# Substitutions in a minibinder against the ATP synthase epsilon chain

The target is the ATP synthase epsilon chain from the Terrabacteria group.

Target sequence: MAKIHCRIITPQKLYREFDSDILTIETTEGQRGILPNHMPLVASLVIGKLSSVLDGEREEYAITGGLFYFRENKAEILVDAIESKEEIDLARAEQAKNRAEERIQHKREDIDLRRAEVALKKALNRIRVSKL

Starting minibinder: MSEEEEEIPEEQKELQEKWADIIRRILKEAVAEGSENPEQALRNLRSARRWLSLLEVFDEEGKEKLLEEIEEVEREVAS

The two are predicted to dock like this:
């Protein structure tokens, strides 16, 4: 049975390399399921989750954006930050959420507001993924 | 340890070369797709440019060269 060969790469390291029966990604154009023999694809990833299933075992990850490159059953997943469900510290994610919310309430400049909104999205994503 | 004063660890150089290789593959896909779906190709090139900006560490000349390559493909796709 065909598998997808996956590499998740951050600016600092090769985070993980593994096989998968199906990948689920969240892109700028919506959620996509990627199966073996899927046509070549380049997609921009949003702040969201990445899911992988191998032989019935599901892995969940919180990502902060990136690029997805797929060709000939190989997936290269370039992310600026990633945590697995098990790596997420829920208490720290809640603190990050609270800080971002406070920044939004007290900021008057568009750039600071945009940065606070992105920080809030990242914190909410980590909280969501930690509870799956 | 003597390697702590090395400018860039060998492992880090290899990783960044892999980043560069992947970016060039994305450029090839954008050229191939640009005639049929230029808006998609341009979105992916914009993402590649953003991702390239995350390479902070070792080879500024190589990074600038990749940026020029992205810009050339953007012009080709937009024409």
């Amino acid at each position: 049975m065909a598998k997808i060969h996956c590499r998740i790469i951050t600016p600092q390291k090769l985070y993980r390399e593994f096989d998968s029966d199906i990948l689920t990604i969240e892109t700028t154009e919506g959620q996509r399921g990627i199966l073996p023999n899927h046509m070549p694809l380049v997609a921009s990833l949003v702040i969201g989750k990445l899911s992988s299933v191998l032989d019935g075992e599901r892995e969940e990850y919180a990502i902060t954006g990136g690029l997805f490159y797929f060709r000939e059953n190989k997936a290269e997943i370039l992310v600026d930050a990633i945590e697995s469900k098990e790596e997420i510290d829920l208490a720290r994610a809640e603190q990050a959420k609270n800080r971002a919310e406070e920044r939004i309430q007290h900021k008057r400049e568009d750039i600071d507001l945009r940065r606070a909104e992105v920080a809030l999205k990242k914190a909410l994503n980590r909280i969501r993924v930690s509870k799956l | 340890m003597s390697e702590e004063e090395e400018e860039i660890p060998e492992e880090q150089k290899e990783l960044q070369e892999k980043w560069a290789d992947i970016i060039r593959r994305i450029l090839k896909e954008a050229v191939a797709e640009g005639s049929e779906n230029p808006e998609q190709a341009l979105r992916n090139l914009r993402s590649a440019r953003r991702w390239l900006s995350l390479l902070e560490v070792f080879d500024e000349e190589g990074k600038e060269k990749l940026l020029e390559e992205i810009e050339e493909v953007e012009r080709e796709v937009a024409s």

All structures and effects on binding are computed rather than measured, and each outcome reflects how a structure prediction model judges the interface.

## 1. Ser47Asp

Ser47, in the binder's second helix, hydrogen-bonds to target Ser44 and packs against target Leu67. The Asp variant is predicted to bind worse and has no reliable pose. A charged carboxylate may be poorly accommodated beside the leucine. The starting sequence remains the working design.

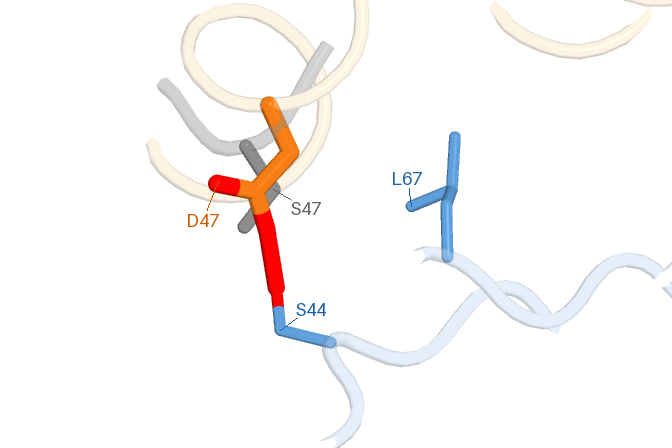
Ser47Asp beside target Ser44 and Leu67, with the old side chain in gray, the new one in orange and target residues in blue. Dashes in these pictures mark polar contacts in a single prediction; the text goes by what most predictions agree on, which may be fewer bonds.

## 2. Gln12Asn + Gln40Tyr + Ser47Met

Binder Gln12, in the first helix, has no persistent target contact. Binder Gln40, in the second, grazes target Glu29 and Val42, and Ser47 meets target Ser44 and Leu67. Predicted binding is far worse, and the variant is dropped. Its placement is uncertain; the larger Tyr and Met could crowd the interface, but their effects cannot be separated.

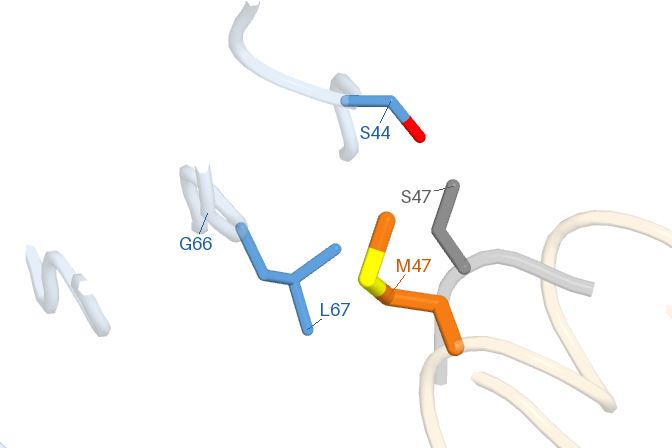
Ser47Met with target Ser44, Gly66 and Leu67.

## 3. Trp51Ile

Trp51, in the binder's second helix, rests on target Leu67 and Leu78. With Ile here, the binder is predicted to bind far worse, so Trp stays. No dependable pose emerges. Ile is hydrophobic but short and β-branched, and may not reach across this patch.

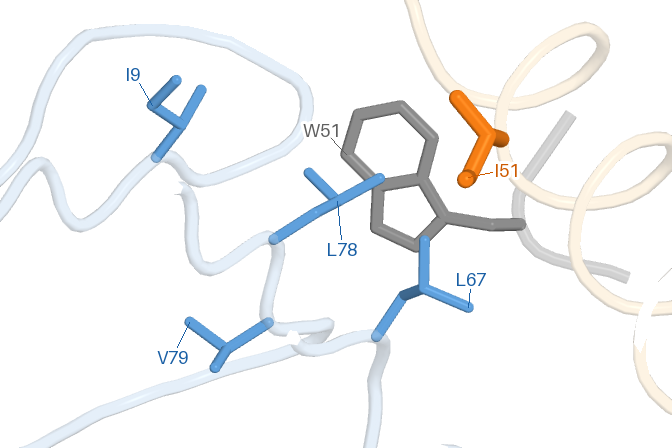
Trp51Ile with target Ile9, Leu67, Leu78 and Val79.

## 4. Gln12Ile

Binder Gln12 makes no lasting contact with the target. The variant is predicted to bind worse and is set aside. The model cannot place it with confidence, and the contacts offer no explanation.

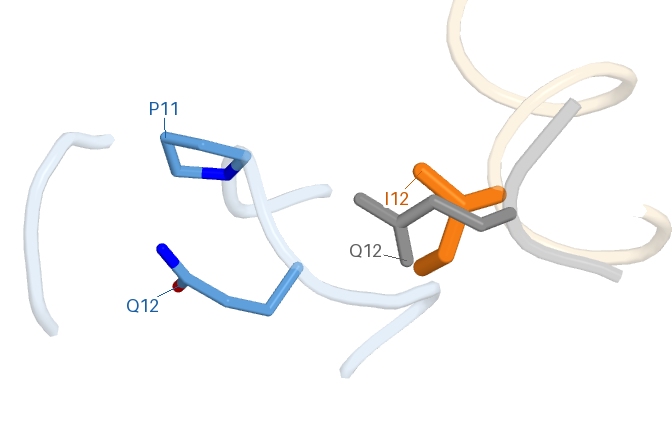
Binder Gln12Ile near target Pro11 and Gln12.

## 5. Ile26Lys

Ile26, in the binder's first helix, lies against target Val42 and Tyr69. Lys is predicted to make binding far worse and is not kept. The pose is unresolved, plausibly because a long, charged side chain is costly to bury on this largely nonpolar surface.

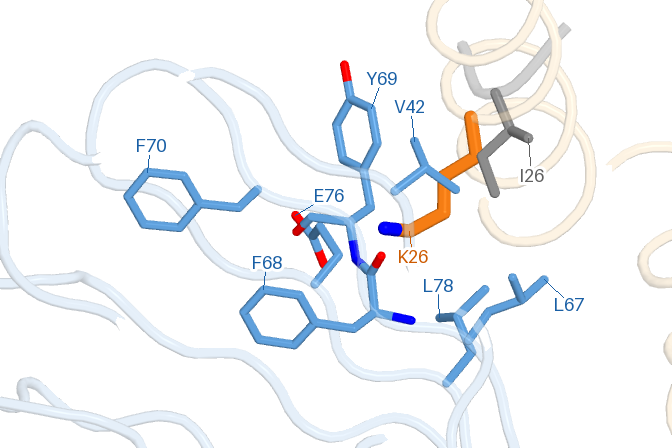
Ile26Lys laid onto the working design's pose, near target Val42, Leu67, Tyr69 and Leu78.

## 6. Ile26Thr + Glu29Asp + Arg50Tyr

Binder Ile26 packs on target Val42 and Tyr69. Binder Glu29 touches Val42 and forms a salt bridge with target Arg71, while binder Arg50 pairs with target Asp80. The combination is predicted to bind far worse and is discarded. No credible pose results. Tyr removes one ion pair, the shorter Asp may strain the other, and Thr adds polarity, so several causes are possible.

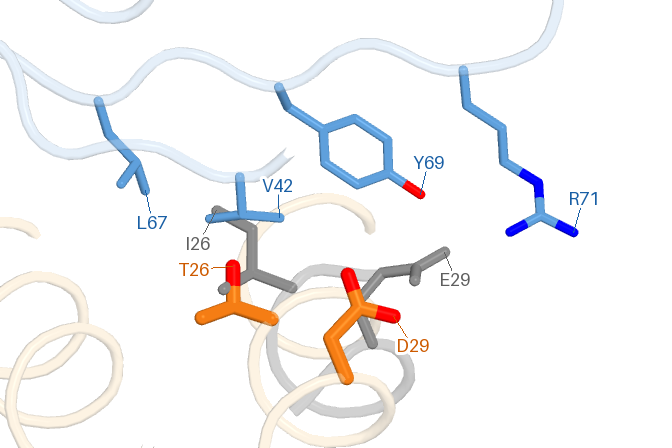
Ile26Thr + Glu29Asp with target Val42, Leu67, Tyr69 and Arg71.

## 7. Gln12Tyr + Ile22Val + Ser47Asn

Binder Gln12 is essentially free of the target, Ile22 in the first helix packs against target Glu76 and Leu78, and Ser47 contacts target Ser44 and Leu67. This variant, too, is predicted to bind far worse, leaving the working design unchanged. Without a trustworthy pose, reduced packing at 22 and a larger polar group at 47 are only candidate explanations.

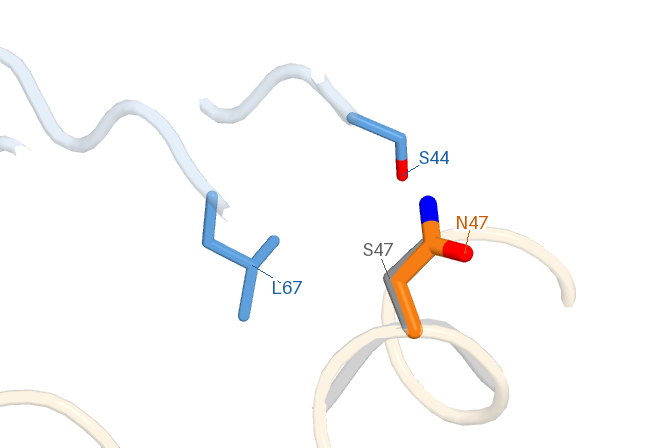
Ser47Asn laid onto the working design's pose, beside target Ser44 and Leu67.

## 8. Trp51Met

The ring of binder Trp51 covers target Leu67 and Leu78. The Met variant is predicted to bind better and becomes the working design. Met51 keeps both contacts and adds target Gly66 and Val79, while binder Trp19 now reaches Leu78. A flexible, unbranched hydrophobic chain probably follows this surface more closely than either rigid Trp or short Ile.

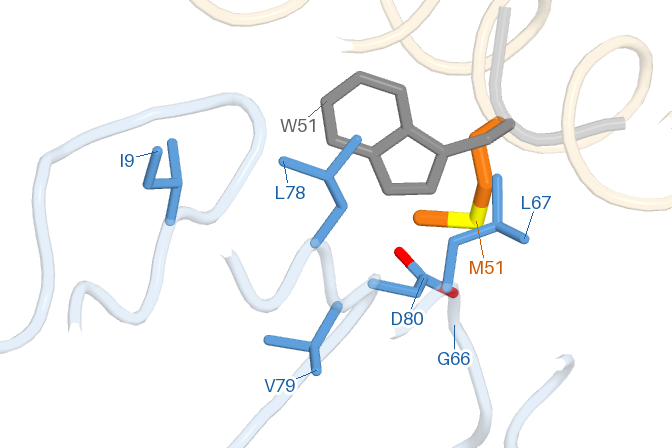
Trp51Met with target Gly66, Leu67, Leu78 and Val79.

## 9. Met51Glu

Binder Met51 sits on target Gly66, Leu67, Leu78 and Val79. Predicted binding is far worse with Glu, and Met is retained. Glu51 touches Gly66 and Leu67 but loses Leu78 and Val79. Elsewhere, binder Ile22 gains target Tyr69, but binder Glu29 leaves target Val42 and Ser47 leaves Leu67. Since Glu and Met are similar in length, charge on a hydrophobic patch is the likely problem.

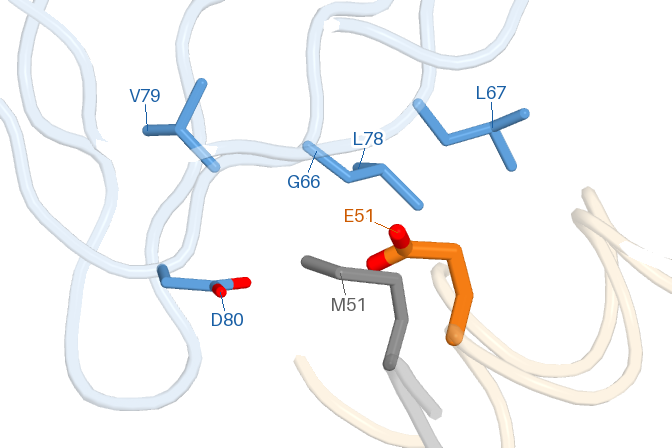
Met51Glu with target Gly66, Leu67, Leu78, Val79 and Asp80.

## 10. Gln16His

Gln16, in the binder's first helix, hydrogen-bonds to the backbone of target Pro11. The His variant is predicted to bind about equally well and is not adopted. His makes the same bond, suggesting that either side chain can serve as the donor.

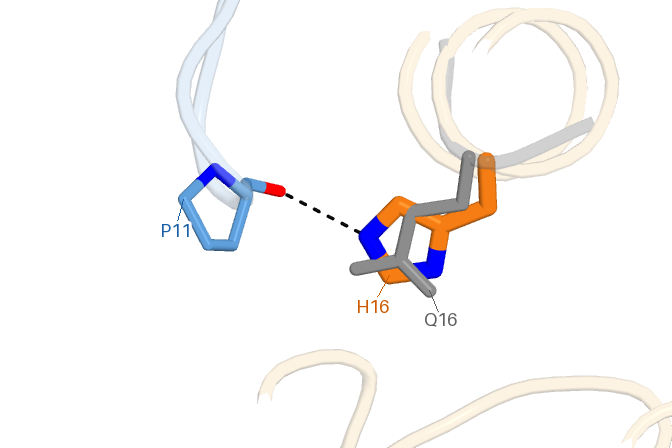
Gln16His beside target Pro11.

## 11. Gln12Ile + Leu15Val + Gln40Val

In the working design, binder Gln12 brushes target Pro11 and Gln12, and binder Leu15 packs on target Ile9, Gln12, Lys13 and Leu14. Binder Gln40 lightly touches target Glu29, Val42 and Ala43. The variant is predicted to bind better, and all three substitutions are carried forward.

Ile12 packs on target Gln12, Val15 keeps only target Gln12 and Lys13, and Val40 has no stable contact. Binder Trp19 gains target Val79, and binder Ile22 and Glu29 engage target Tyr69. Binder Glu29 leaves target Val42, however, and binder Asn44 loses hydrogen bonds to target Val42 and Ser44. The helices may settle differently around the smaller side chains. Gln12Ile alone was unfavorable in the starting design, and no single substitution can be credited.

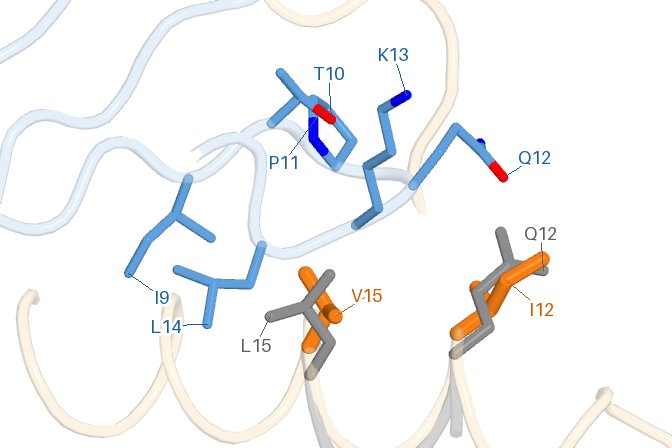
Binder Leu15Val + Gln12Ile beside the target segment from Ile9 to Leu14.

## 12. Glu29Leu

Binder Glu29 packs on and hydrogen-bonds to target Tyr69, and pairs with target Arg71. The Leu variant is predicted to bind better and takes over as the working design.

Leu29 packs against target Pro40, Val42 and Tyr69. Binder Lys18 and Arg43 gain contacts with target Arg7 and Thr28, respectively, and binder Arg25 forms a salt bridge with target Glu76. Some first-helix contacts lapse, including the hydrogen bond from Trp19 to the backbone of target Thr10. Covering the nonpolar patch appears to be worth more than the polar interactions that Glu provided.

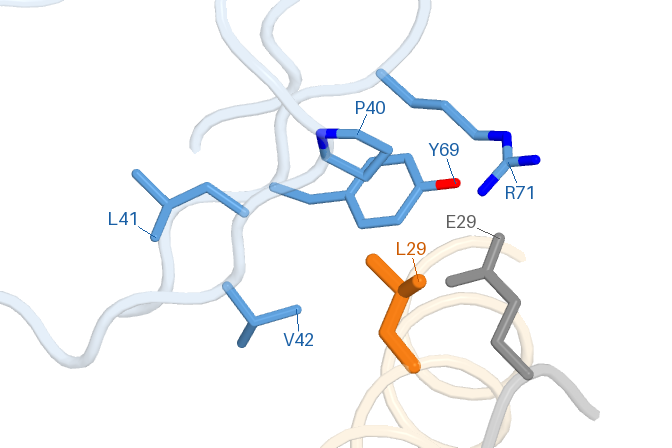
Glu29Leu with target Pro40, Leu41, Val42, Tyr69 and Arg71.

## 13. Ser47Thr

Binder Ser47 still hydrogen-bonds to target Ser44 and touches target Leu67. Thr is predicted to make binding far worse, so the working design stands. The variant has no well-defined pose. Thr preserves the hydroxyl, but its extra methyl may not fit among the present neighbors.

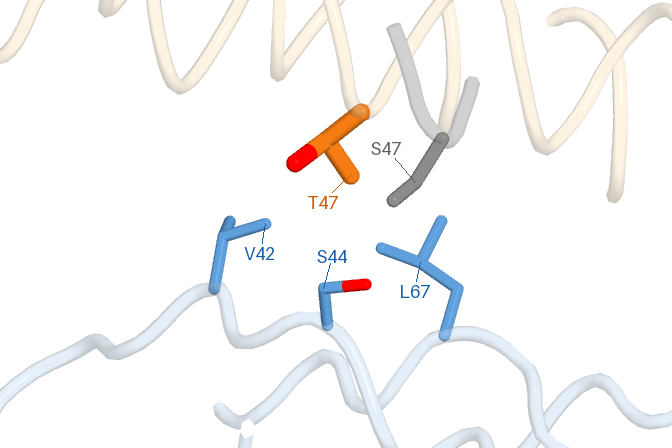
Ser47Thr with target Val42, Ser44 and Leu67.

## 14. Leu55Gln

Leu55, in a binder loop, only just reaches target Pro11. The variant is predicted to bind far worse and is not pursued. Gln55 packs on Pro11 and hydrogen-bonds to its backbone, and binder Val15 and Trp19 regain contacts. Meanwhile, binder Gln16 loses its own bond to Pro11, and Lys18 stops packing on target Arg7. The new donor may simply displace the old one, though the contacts do not explain so large a decline.

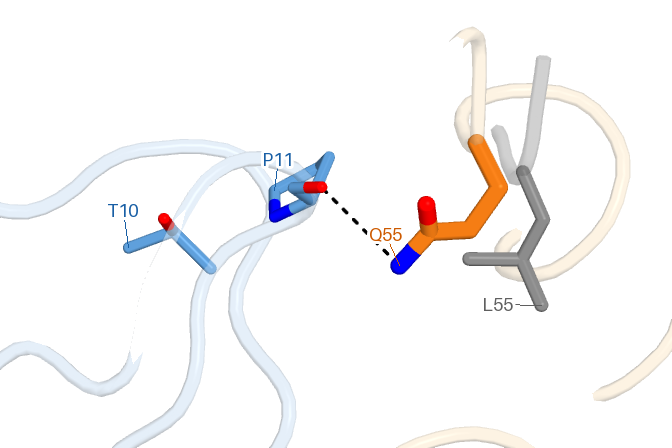
Leu55Gln beside target Thr10 and Pro11.

## 15. Val15Tyr + Ile22Trp + Asn44Phe

Binder Val15 touches target Lys13, and Ile22 meets target Glu76 and Leu78. Asn44, in the binder's second helix, packs on target Val42 and hydrogen-bonds to its backbone and to both the backbone and side chain of target Ser44. Predicted binding is far worse, and none of these substitutions is kept. The pose is indeterminate. The aromatic rings may overfill the interface, and Phe cannot replace the hydrogen bonds of Asn.

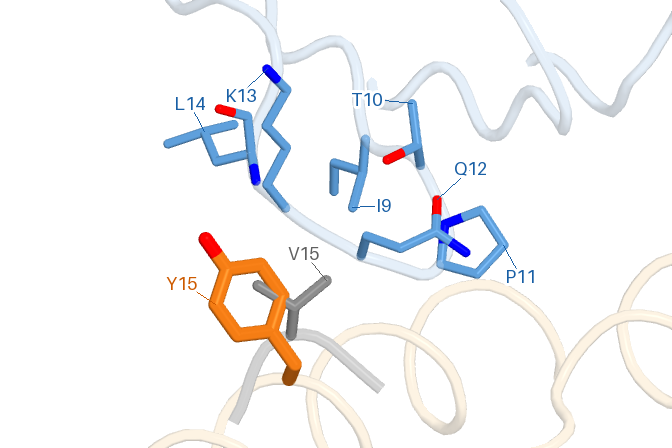
Val15Tyr laid onto the working design's pose, beside target residues Ile9 to Leu14.

## 16. Ile22Met

Binder Ile22 packs against target Glu76 and Leu78. With Met, the binder is predicted to bind far worse and cannot be placed reliably, so Ile stays. Both residues are hydrophobic, which suggests that the particular shape of Ile matters here.

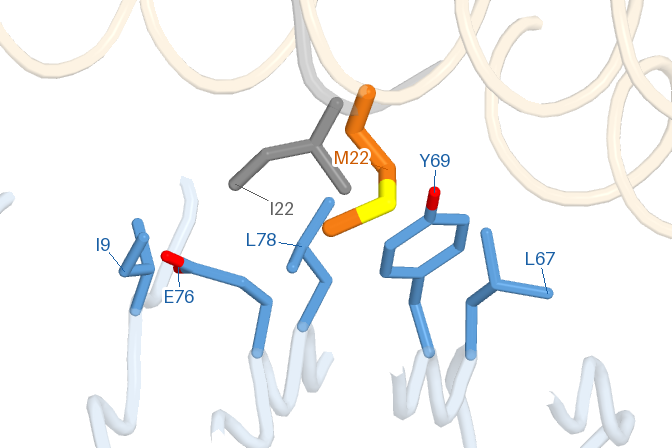
Ile22Met with target Ile9, Leu67, Tyr69, Glu76 and Leu78.

## 17. Val15Glu + Lys18Trp + Ile26Leu

In the binder's first helix, Val15 contacts target Lys13, and Lys18 packs on target Ile9 and the like-charged Arg7. Ile26 lies on target Val42, Leu67 and Tyr69. The variant is predicted to bind far worse and is abandoned. It has no convincing pose, and the cause is unclear: any benefit from placing Glu near Lys13 or removing a positive charge near Arg7 may be outweighed by poor fit.

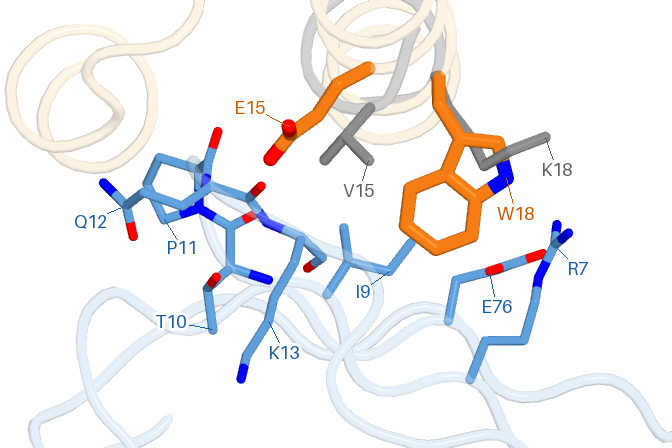
Lys18Trp + Val15Glu laid onto the working design's pose, near target Arg7, Ile9, Lys13 and Glu76.

## 18. Trp19Met + Ile26Ala + Ser47Thr

Trp19, in the binder's first helix, spans target Ile9, Thr10, Pro11, Leu78 and Val79. Binder Ile26 covers target Val42, Leu67 and Tyr69, and Ser47 meets target Ser44 and Leu67. Together, the substitutions are predicted to bind better, and this variant becomes the working design.

Met19 retains the Trp contacts except Val79, while Ala26 only skims its former partners. Thr47 keeps the hydrogen bond and packs on both Ser44 and Leu67. Binder Gln16, Ile22 and Leu29 gain packing on target Pro11, Tyr69 and Leu41, respectively, although Arg25 loses its salt bridge and Met51 leaves Leu67. Because Ser47Thr alone was strongly unfavorable, the smaller residues at 19 and 26 may make room for it, but their contributions are not isolated.

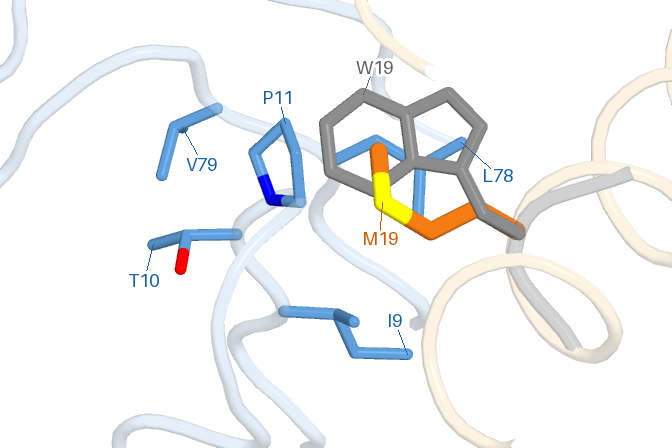
Trp19Met with target Ile9, Thr10, Pro11, Leu78 and Val79.

## 19. Val15Leu + Gln16Glu + Thr47Ala

Binder Val15 touches target Lys13, Gln16 packs on and hydrogen-bonds to target Pro11, and Thr47 bonds to target Ser44 while packing on it and Leu67. The variant is predicted to bind far worse and is not retained. Leu15 adds target Ile9 and Leu14, but Glu16 hardly reaches Pro11, and Ala47 keeps only its packing on Ser44. Neither Glu nor Ala offers a side-chain donor, so the lost hydrogen bonds probably outweigh the added packing.

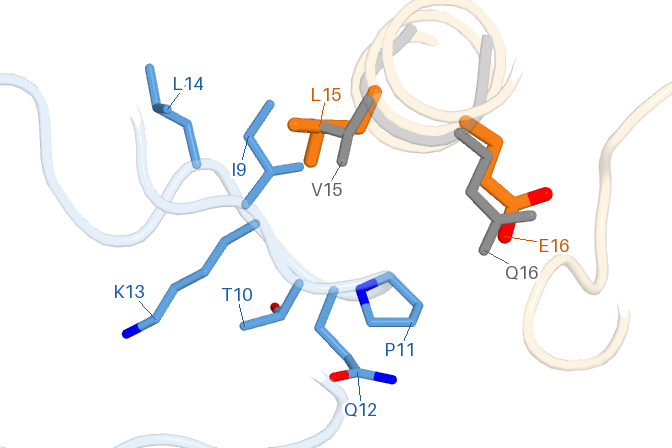
Val15Leu + Gln16Glu beside target residues Ile9 to Leu14.

## The final design and what the target favors

Variant 18 is the best design overall. It has a confidently modelled interface and is predicted to bind far better than the start, carrying Gln12Ile + Leu15Val + Trp19Met + Ile26Ala + Glu29Leu + Gln40Val + Ser47Thr + Trp51Met.

Final minibinder: MSEEEEEIPEEIKEVQEKMADIIRRALKLAVAEGSENPEVALRNLRTARRMLSLLEVFDEEGKEKLLEEIEEVEREVAS

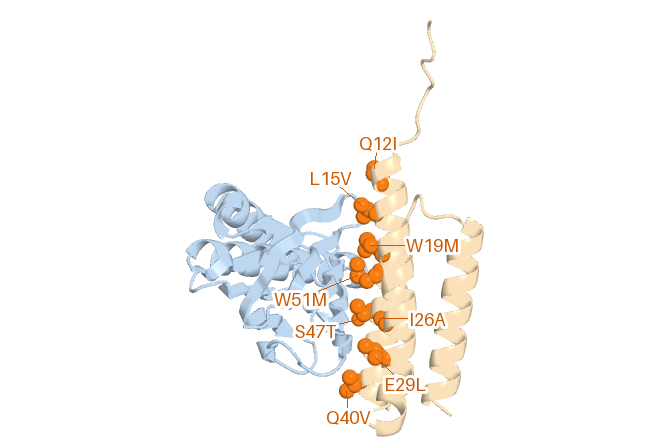
The final complex, with the target in pale blue, the binder in pale orange and side chains that differ from the start as orange spheres.

The predictions favor medium-sized hydrophobic side chains on the target's nonpolar strand surface. The clearest cases are binder Met51, on target Gly66, Leu78 and Val79, and binder Leu29, on target Pro40, Leu41, Val42 and Tyr69. Binder Ile22 suits target Tyr69, Glu76 and Leu78. Met19, over target Ile9 to Pro11, and the small Ala26 are supported only in combination with Thr47.

Around this core, the predictions favor neutral hydrogen-bonding residues: Gln or His at binder position 16 for the backbone of target Pro11, Asn44 for target Val42 and Ser44, and a small hydroxyl at 47 for target Ser44. Whether Ser or Thr is preferred there depends on the surrounding residues. At the edges, binder Arg43 pairs with target Glu29, and binder Leu54 packs on target Pro11 and Asp80.

The predictions argue against charge at binder positions 26, 47 and 51, against Ile at 51, Met at 22 or Gln at 55, and against adding several bulky side chains at once. They favor a close overall fit, which an extra contact or a conservative substitution does not guarantee.